Mutational analysis of a minibinder against a pyruvate kinase C-terminal domain-containing protein

The target is a pyruvate kinase C-terminal domain-containing protein from Chloroflexota.

Target sequence: MEEKIVYFEKTGKDNTEALFEIVDRAITELGIQKIVLASTRGDTARFAMDRYKGQGVRLIVIPHQYGFGPGQRFPQELVERAEKEGHVVYFGTMLFHQEKLFGSGPAQWVADFLRAFSQGVKVCVEILLMAGNAGLVAQEEEVIVIAGTGWGAETALIMTGATSTNLKTMHISRILCKPL

Starting minibinder sequence: SLLEESDEIQARYDAADEKNGGAFDTARQYANLGLNILRDAFEKNGLPDDRRIRRGARKFLRKLRDFLEELEQ

Computed backbone of the complex, before any changes:
């Protein structure tokens, strides 16, 4: 597989279909069948569940933690569907958003640096670590990580698993696509 | 270069943590995470010329260096 980055324009359009075409190729060519996926309102999670039904792909869906806003936007029926279809929806602590409890520090500096790539890249690292802390991704396990801003997905990475207490195994092995 | 500076900062965080019996392990871990991100960007993903990423990296390394100097004092 050639290591080209596909860049999306940041404005206007839903990039989700094009992103999943790229992810399909990565699944086929690299044999990766676990996807960690950010989904606030469930639209991206529903799209992925529909697309990969019966194909041996396991989704780990990471919505916002409870208490982040006035209510949980990820629909309960999608939690139930995901579980019936062999997936996981995990409501965990958003590791780059804990300043009220712990103050600002190196975690925020990492998050700021990641935003120089894009918000989606920052979200990918955050949800990978959340999944790792939950035991859903092993240290050094290679997975596809998908995130987006707003109403769709536009960032897909190949990453290796880590936890917030053993971060050295985390790598962004490949950027498959991201916005400009 | 940013990669040379990153290597130096990483070594200093490792040394500061070891000298202090692991007391700075959390700070060291987050520093290493960010430095891995930088190396992956430049060496694995071909992004050393991206101006926004370079600026972000410089700001990050400055934060790390300033904090490291406090740890070493």
């Amino acid at each position: 597989m050639e290591e080209k980055i596909v860049y999306f324009e940041k404005t206007g359009k839903d990039n989700t279909e094009a992103l999943f075409e790229i992810v399909d190729r990565a699944i086929t060519e690299l044999g990766i069948q676990k996807i960690v996926l950010a989904s606030t309102r469930g639209d991206t999670a529903r799209f992925a569940m529909d697309r990969y039904k019966g194909q041996g792909v396991r989704l780990i869906v990471i919505p916002h933690q409870y208490g982040f806003g006035p209510g949980q936007r990820f629909p309960q029926e999608l939690v139930e569907r995901a579980e019936k279809e062999g997936h996981v929806v995990y409501f965990g602590t958003m590791l780059f958003h804990q300043e009220k409890l712990f103050g600002s520090g190196p975690a925020q500096w990492v998050a700021d640096f990641l935003r120089a790539f894009s918000q989606g890249v920052k979200v990918c690292v955050e949800i990978l670590l959340m999944a790792g802390n939950a035991g859903l991704v092993a240290q050094e396990e290679e997975v596809i990580v998908i995130a987006g801003t707003g109403w769709g997905a536009e960032t897909a990475l190949i990453m290796t698993g880590a936890t917030s207490t053993n971060l050295k195994t985390m790598h962004i092995s490949r950027i498959l696509c991201k916005p400009l | 270069s940013l990669l040379e500076e990153s290597d130096e900062i990483q070594a200093r965080y490792d040394a500061a943590d070891e000298k202090n019996g692991g007391a700075f392990d959390t700070a060291r871990q987050y520093a290493n995470l960010g430095l891995n991100i930088l190396r992956d960007a430049f060496e694995k993903n071909g992004l050393p010329d991206d101006r926004r990423i370079r600026r972000g990296a410089r700001k990050f390394l400055r934060k790390l260096r300033d904090f490291l100097e406090e740890l070493e004092q």

All structures and all changes in binding described here are computational predictions, and none has been checked by experiment.

1. The first candidate carries Asn32His, in the binder's second helix, where the asparagine makes no lasting contact with the target. Computed binding goes up relative to the starting design, and this candidate becomes the incumbent. The histidine rests against target Lys168, and binder Asn36 gains a hydrogen bond to the backbone of target Met170. The broader ring probably helps by reaching a loop surface that asparagine leaves uncovered.

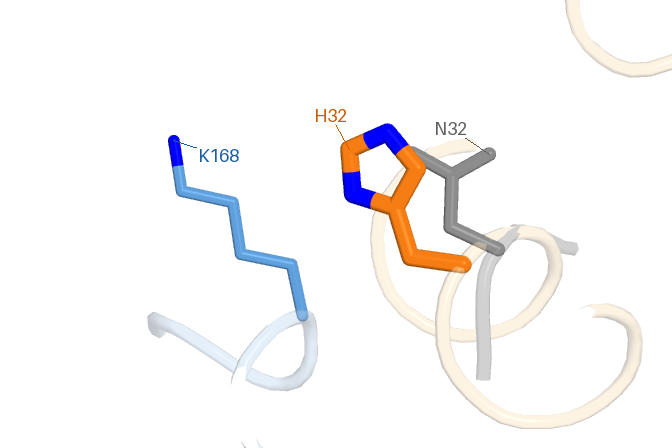
Asn32His beside target Lys168, with the old side chain in gray, the new one in orange and target residues in blue. The close-ups each come from a single predicted structure, whose polar contacts are dashed; a bond that most other predictions lack is treated as absent in the text.

2. Thr26Glu/Leu33Tyr/Asp40Tyr/Leu47Arg follows. In the incumbent, Thr26 touches target Pro106, Leu33 lies against target Val110, Leu167 and Met170, Asp40 hydrogen-bonds to target His171 and the Ile172 backbone, and Leu47 meets target Ile5. The modelled interface deteriorates sharply. Tyr33 misses Leu167, Tyr40 forms neither hydrogen bond, and binder Asn36 loses both its bonds to the target backbone. Bulky rings may displace the second helix, although no single mutation can be blamed.

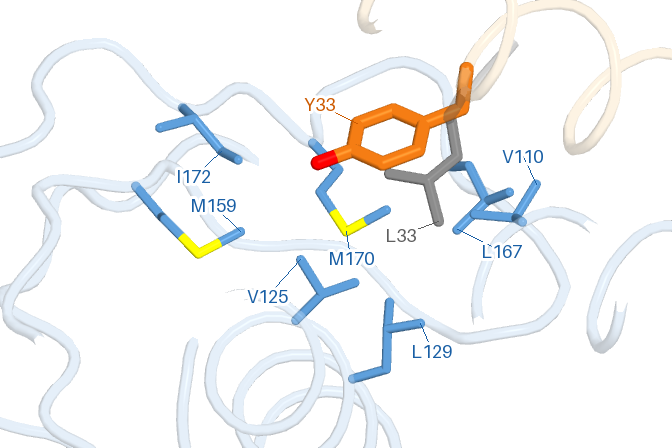
Leu33Tyr among target residues including Val110, Leu167 and Met170.

3. His32Gln/Asp40Leu/Leu47Met/Gly56Leu alters the histidine beside target Lys168, the aspartate bonded to target His171 and Ile172, the leucine at target Ile5, and a glycine that skims target Phe113 and Ala116. The candidate ranks far worse. It cannot be placed reliably on the target, so its contacts are unknown. Leucine cannot reproduce the hydrogen bonds of Asp40, which is one plausible contribution.

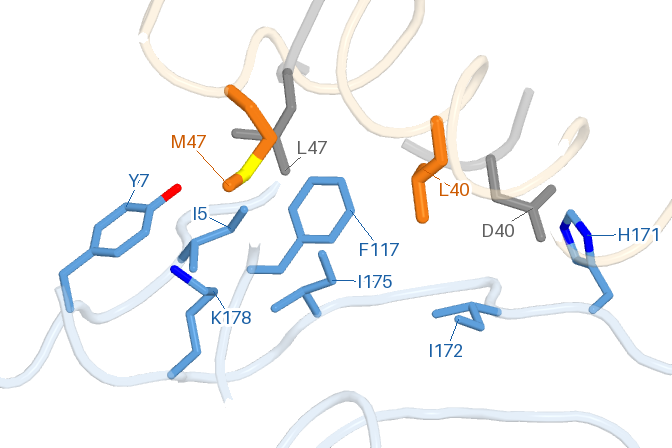
Leu47Met and Asp40Leu near target Ile5, Tyr7, His171 and Ile172.

4. Asn45Thr lies in the loop after the binder's second helix. The asparagine hydrogen-bonds to the backbone of target Ile172 and Ile175 and touches Arg174. This mutation is expected to hurt. Threonine stays in contact with all three residues but forms neither bond, suggesting that its short, branched side chain cannot substitute for an amide against this strand.

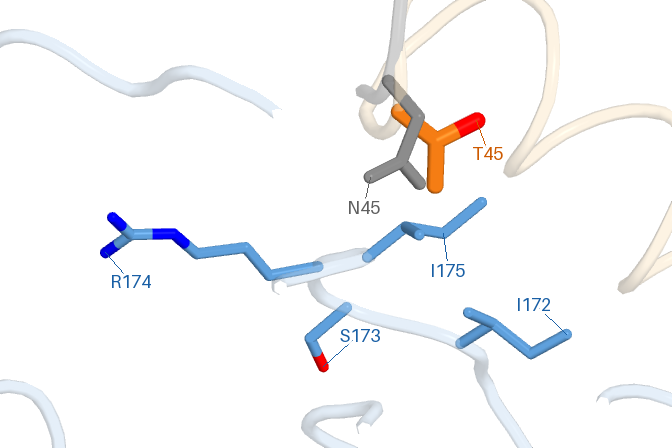
Asn45Thr beside target Ile172, Ser173, Arg174 and Ile175.

5. Asn45Gln replaces the same asparagine, with its two bonds to the target backbone, by a longer amide. Computed binding is essentially unchanged, and the incumbent stays. Glutamine keeps the bond to target Ile172 and still touches Ile175. Taken with the threonine result, this suggests that reaching the strand backbone matters, and that one bond may suffice.

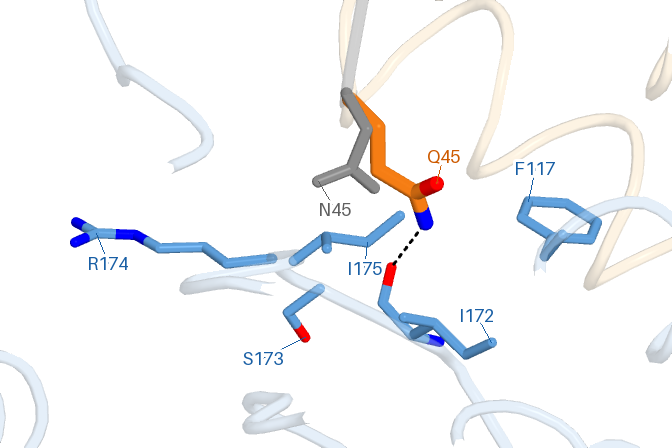
Asn45Gln with target Phe117 and the stretch from Ile172 to Ile175.

6. Ala57Val enlarges a residue of the binder's third helix that sits against target Phe113. The candidate is inferior by the score. Valine still meets Phe113, but binder Ile37 loses contact with both Phe113 and target Phe117. The extra methyl groups probably crowd the hydrophobic centre of the interface, and gains by binder Leu47 and Arg52 do not compensate.

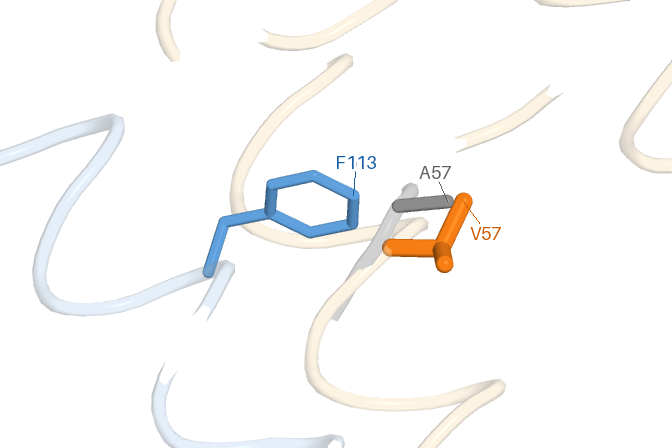
Ala57Val next to target Phe113.

7. Ile53Leu moves the branch point of a third-helix side chain that touches target Phe117. It ranks worse than the incumbent. Leucine keeps Phe117 and adds target Ala116, while binder Ile37 loses target Phe113 and binder Leu47 shifts from target Ile5 to Tyr7 and Phe117. The two isomers are similarly hydrophobic, so shape is the likely cause.

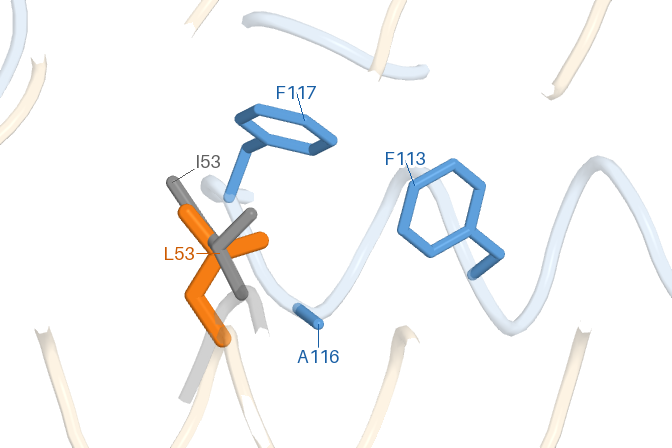
Ile53Leu near target Phe113, Ala116 and Phe117.

8. In Gly34Glu/Asn36Met/Lys44Ala/Phe67Tyr, the original Gly34 grazes target Val110 and Phe113, Asn36 bonds to the backbone of target Lys168 and Met170, Lys44 brushes the target strand, and Phe67 meets target Trp109. Computed binding goes down. Met36 touches Met170 and His171 without hydrogen bonding, Glu34 brings a charge against Phe113, Ala44 has no stable contact, and Tyr67 retains Trp109. The lost bonds and the misplaced charge are both plausible causes.

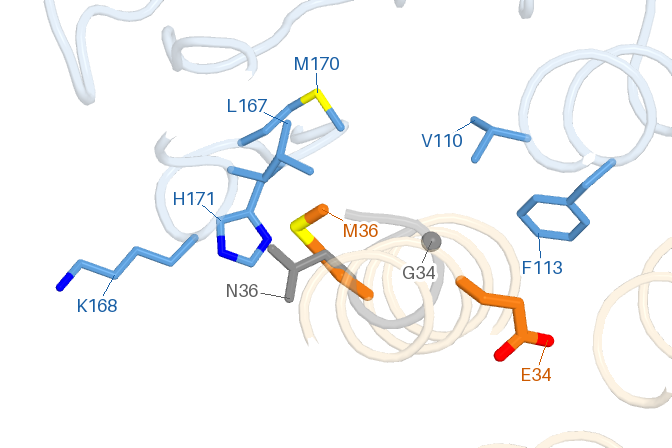
Asn36Met and Gly34Glu with target residues including Phe113, Lys168, Met170 and His171.

9. Thr26Glu/Ala27Lys/Leu47Ile/Phe60Glu changes two residues near target Pro106, the leucine at target Ile5, and a phenylalanine lying against target Trp109, Val110 and Phe113. The candidate is greatly inferior by the score, and the prediction settles on no dependable arrangement of the complex. A carboxylate would suit the hydrophobic site at position 60 poorly, although its effect is not separated from the others.

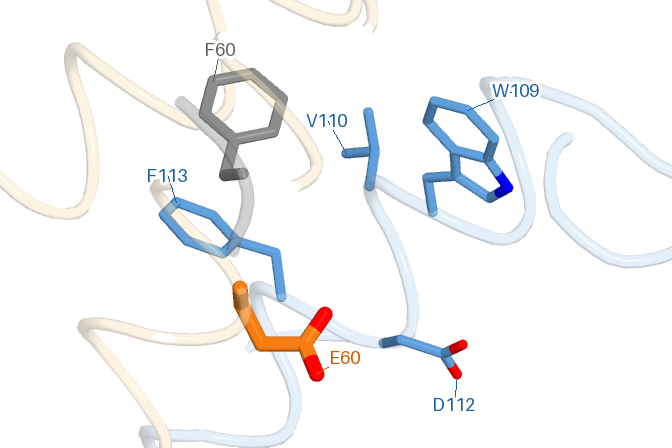
Phe60Glu with target Trp109, Val110, Asp112 and Phe113.

10. Gln29Asn shortens a second-helix amide that touches target Leu167 and bonds to the backbone of Thr165 and Leu167. The ranking hardly moves, and the incumbent is retained. Asparagine keeps the Leu167 bond and exchanges the other for one to target Ser164. This loop appears to offer enough backbone partners for either length of amide.

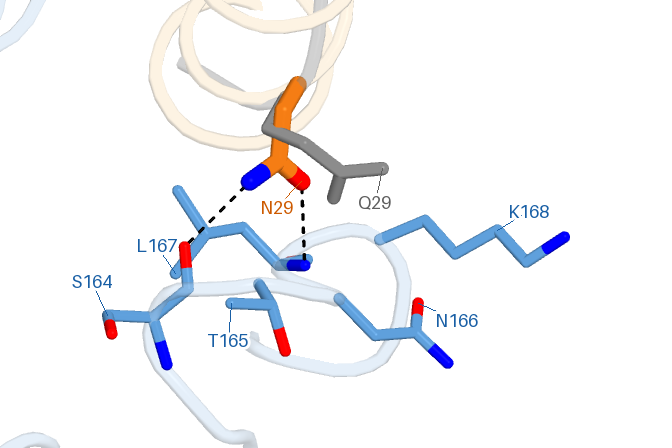
Gln29Asn along the target loop from Ser164 to Lys168.

11. Glu5Gln/Gln10Glu/Pro48Glu/Phe60Tyr combines three residues that have no persistent target contact with the phenylalanine against target Trp109, Val110 and Phe113. The modelled interface improves, and all four mutations pass into the new incumbent. Tyr60 keeps the same partners, and the other three remain out of contact. Binder Ile37 gains target Met170 and binder Leu47 gains target Phe117. Packing may be closer, but these contacts do not reveal which mutation is responsible.

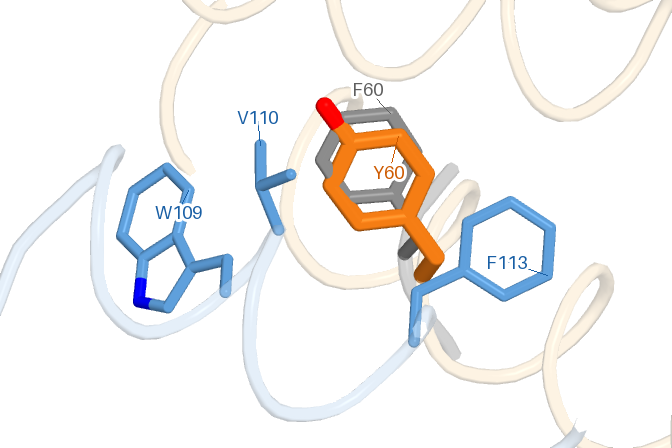
Phe60Tyr against target Trp109, Val110 and Phe113.

12. Glu18Ala/Gly56Ala/Tyr60Phe/Phe67Gln involves a glutamate without steady contacts, the glycine near target Phe113 and Ala116, the tyrosine at target Trp109, Val110 and Phe113, and the phenylalanine at Trp109. The candidate is level with the incumbent and is not adopted. Ala56 now meets Phe113, Phe60 keeps all three partners, and Gln67 still reaches Trp109. Unless opposing effects cancel, neither the hydroxyl at position 60 nor the ring at 67 is essential.

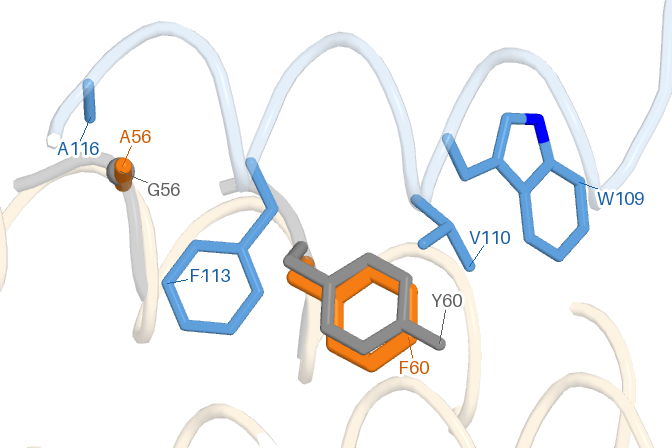
Tyr60Phe and Gly56Ala with target Trp109, Val110, Phe113 and Ala116.

13. Ile37Val/Lys44Asn/Ile53Met/Gly56Tyr includes the isoleucine that spans target Phe113, Leu114, Phe117, Met170 and Ile172. Ile53 also touches Phe117, whereas Lys44 and Gly56 approach the target only lightly. Together the mutations are expected to hurt. Val37 no longer reaches Met170, and binder Leu64 loses target Trp109, although Met53 and Tyr56 both engage target Ala116. An underfilled site at 37 or added bulk on the third helix could account for the decline.

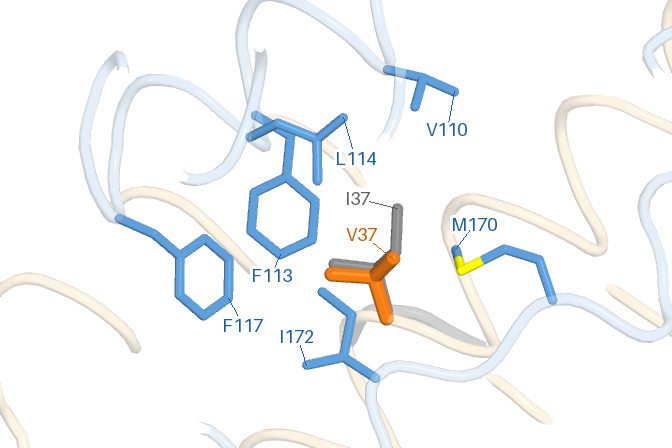
Ile37Val among target Val110, Phe113, Leu114, Phe117, Met170 and Ile172.

14. Phe67Met exchanges the ring that meets target Trp109, late in the binder's third helix, for a flexible hydrophobic chain. Computed binding stays about the same, so the incumbent stands. Methionine retains Trp109 and also reaches target Pro106. The position seems to accept varied side chains, consistent with the glutamine in candidate 12.

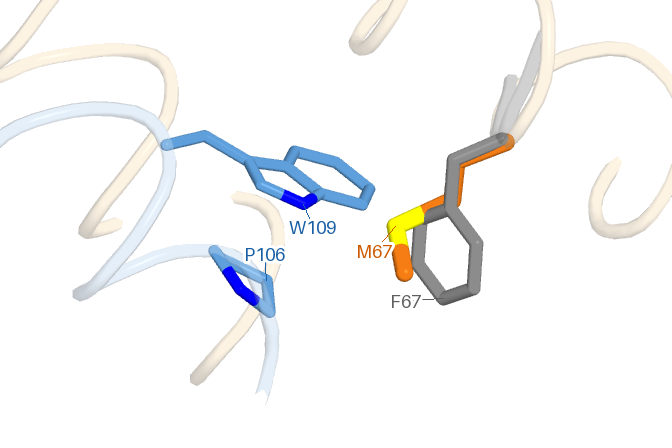
Phe67Met beside target Pro106 and Trp109.

15. Tyr30His/Lys44Phe/Arg52Pro/Ala57Tyr replaces a tyrosine covering target Pro106, Ala107 and Leu167, the alanine at target Phe113, and two basic residues that scarcely reach the target. The candidate ranks much worse. His30 keeps only Pro106, Tyr57 remains against Phe113, and Phe44 and Pro52 make only faint contact. Reduced coverage at 30, crowding at 57 and a proline within the third helix may each contribute.

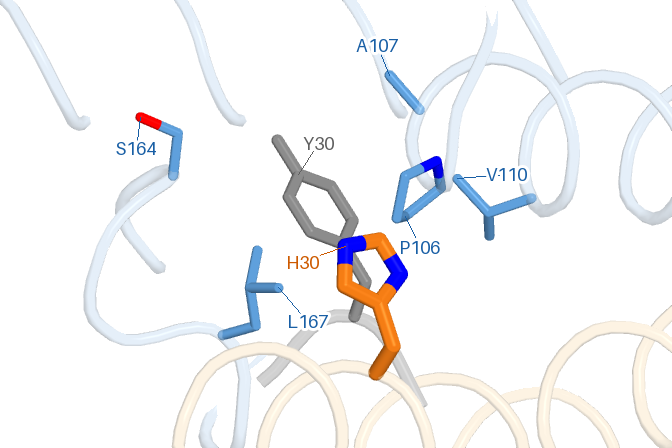
Tyr30His near target Pro106, Ala107 and Leu167.

16. Tyr30Ser/Leu33Lys/Asp40His/Ala57Gly alters the two residues that share target Leu167, the aspartate bonded to target His171 and Ile172, and the alanine at target Phe113. Computed binding goes down steeply. Ser30 and Gly57 almost lose touch with the target, His40 lacks the His171 bond, and binder Gln29 and His32 disengage from the target loop. Lys33 gives up target Val110 but bonds to the backbone of Leu167 and Met170. These new bonds apparently cannot offset the combined losses.

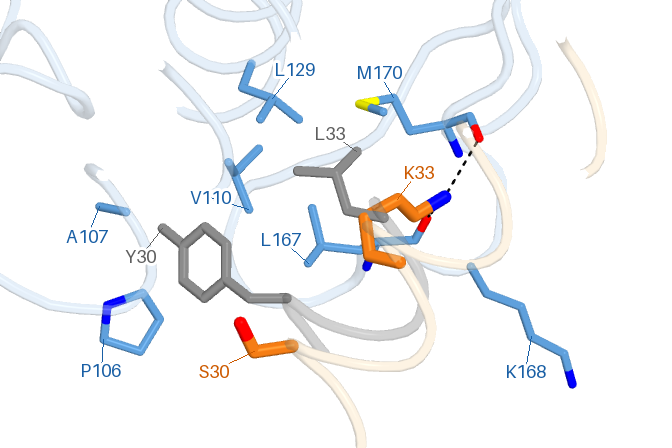
Leu33Lys and Tyr30Ser with target residues including Pro106, Val110, Leu167 and Met170.

17. Tyr60Ser removes the ring that lies against target Trp109, Val110 and Phe113 while keeping a hydroxyl. The modelled interface deteriorates. Serine touches only Phe113, and new contacts from binder Tyr30, Ile53 and Phe67 do not restore the ranking. Since phenylalanine reaches the same three partners as tyrosine, the ring is probably what this site needs.

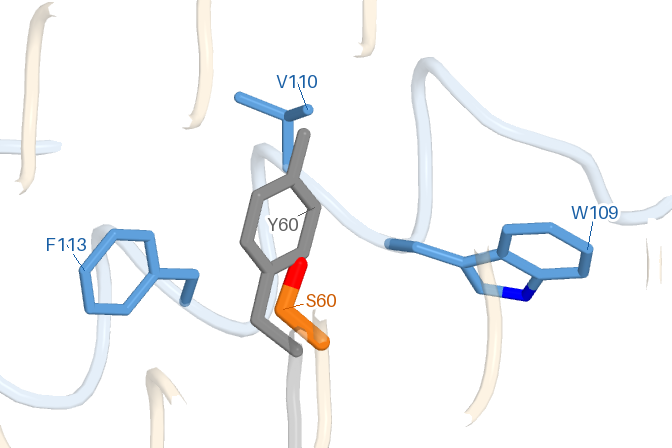
Tyr60Ser beside target Trp109, Val110 and Phe113.

The best design overall is candidate 11, which carries Glu5Gln/Gln10Glu/Asn32His/Pro48Glu/Phe60Tyr. It is far superior to the starting design by the score, and its interface is predicted with confidence.

Final minibinder sequence: SLLEQSDEIEARYDAADEKNGGAFDTARQYAHLGLNILRDAFEKNGLEDDRRIRRGARKYLRKLRDFLEELEQ

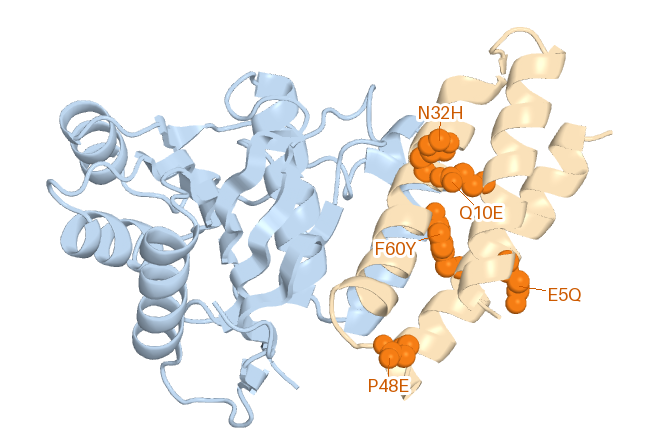
The final complex, with the target in pale blue, the binder in pale orange and the side chains that differ from the start as orange spheres.

The predictions favor a binder that covers the target's helical surface from Pro106 to Phe117 with closely fitted hydrophobic side chains. Single mutations support an aromatic ring at binder position 60, isoleucine over leucine at 53, and alanine over valine at 57. Binder Tyr30, Leu33 and Ile37 bridge this surface and the target segment from Leu167 to Ile172. They appear worth keeping, although they are altered only in combination with other mutations.

Along the target's loop and strand, the predictions favor polar groups that reach the backbone: asparagine or glutamine at binder positions 29 and 45 and, on less direct evidence, Asn36 and Asp40. Histidine at 32 adds a favorable contact with target Lys168, while position 67 tolerates either phenylalanine or methionine against target Trp109. The changes to avoid are those that crowd target Phe113, remove the ring at 60 or give up hydrogen bonds to the strand. Charges introduced into the hydrophobic centre also appear unfavorable, though they occur only alongside other mutations.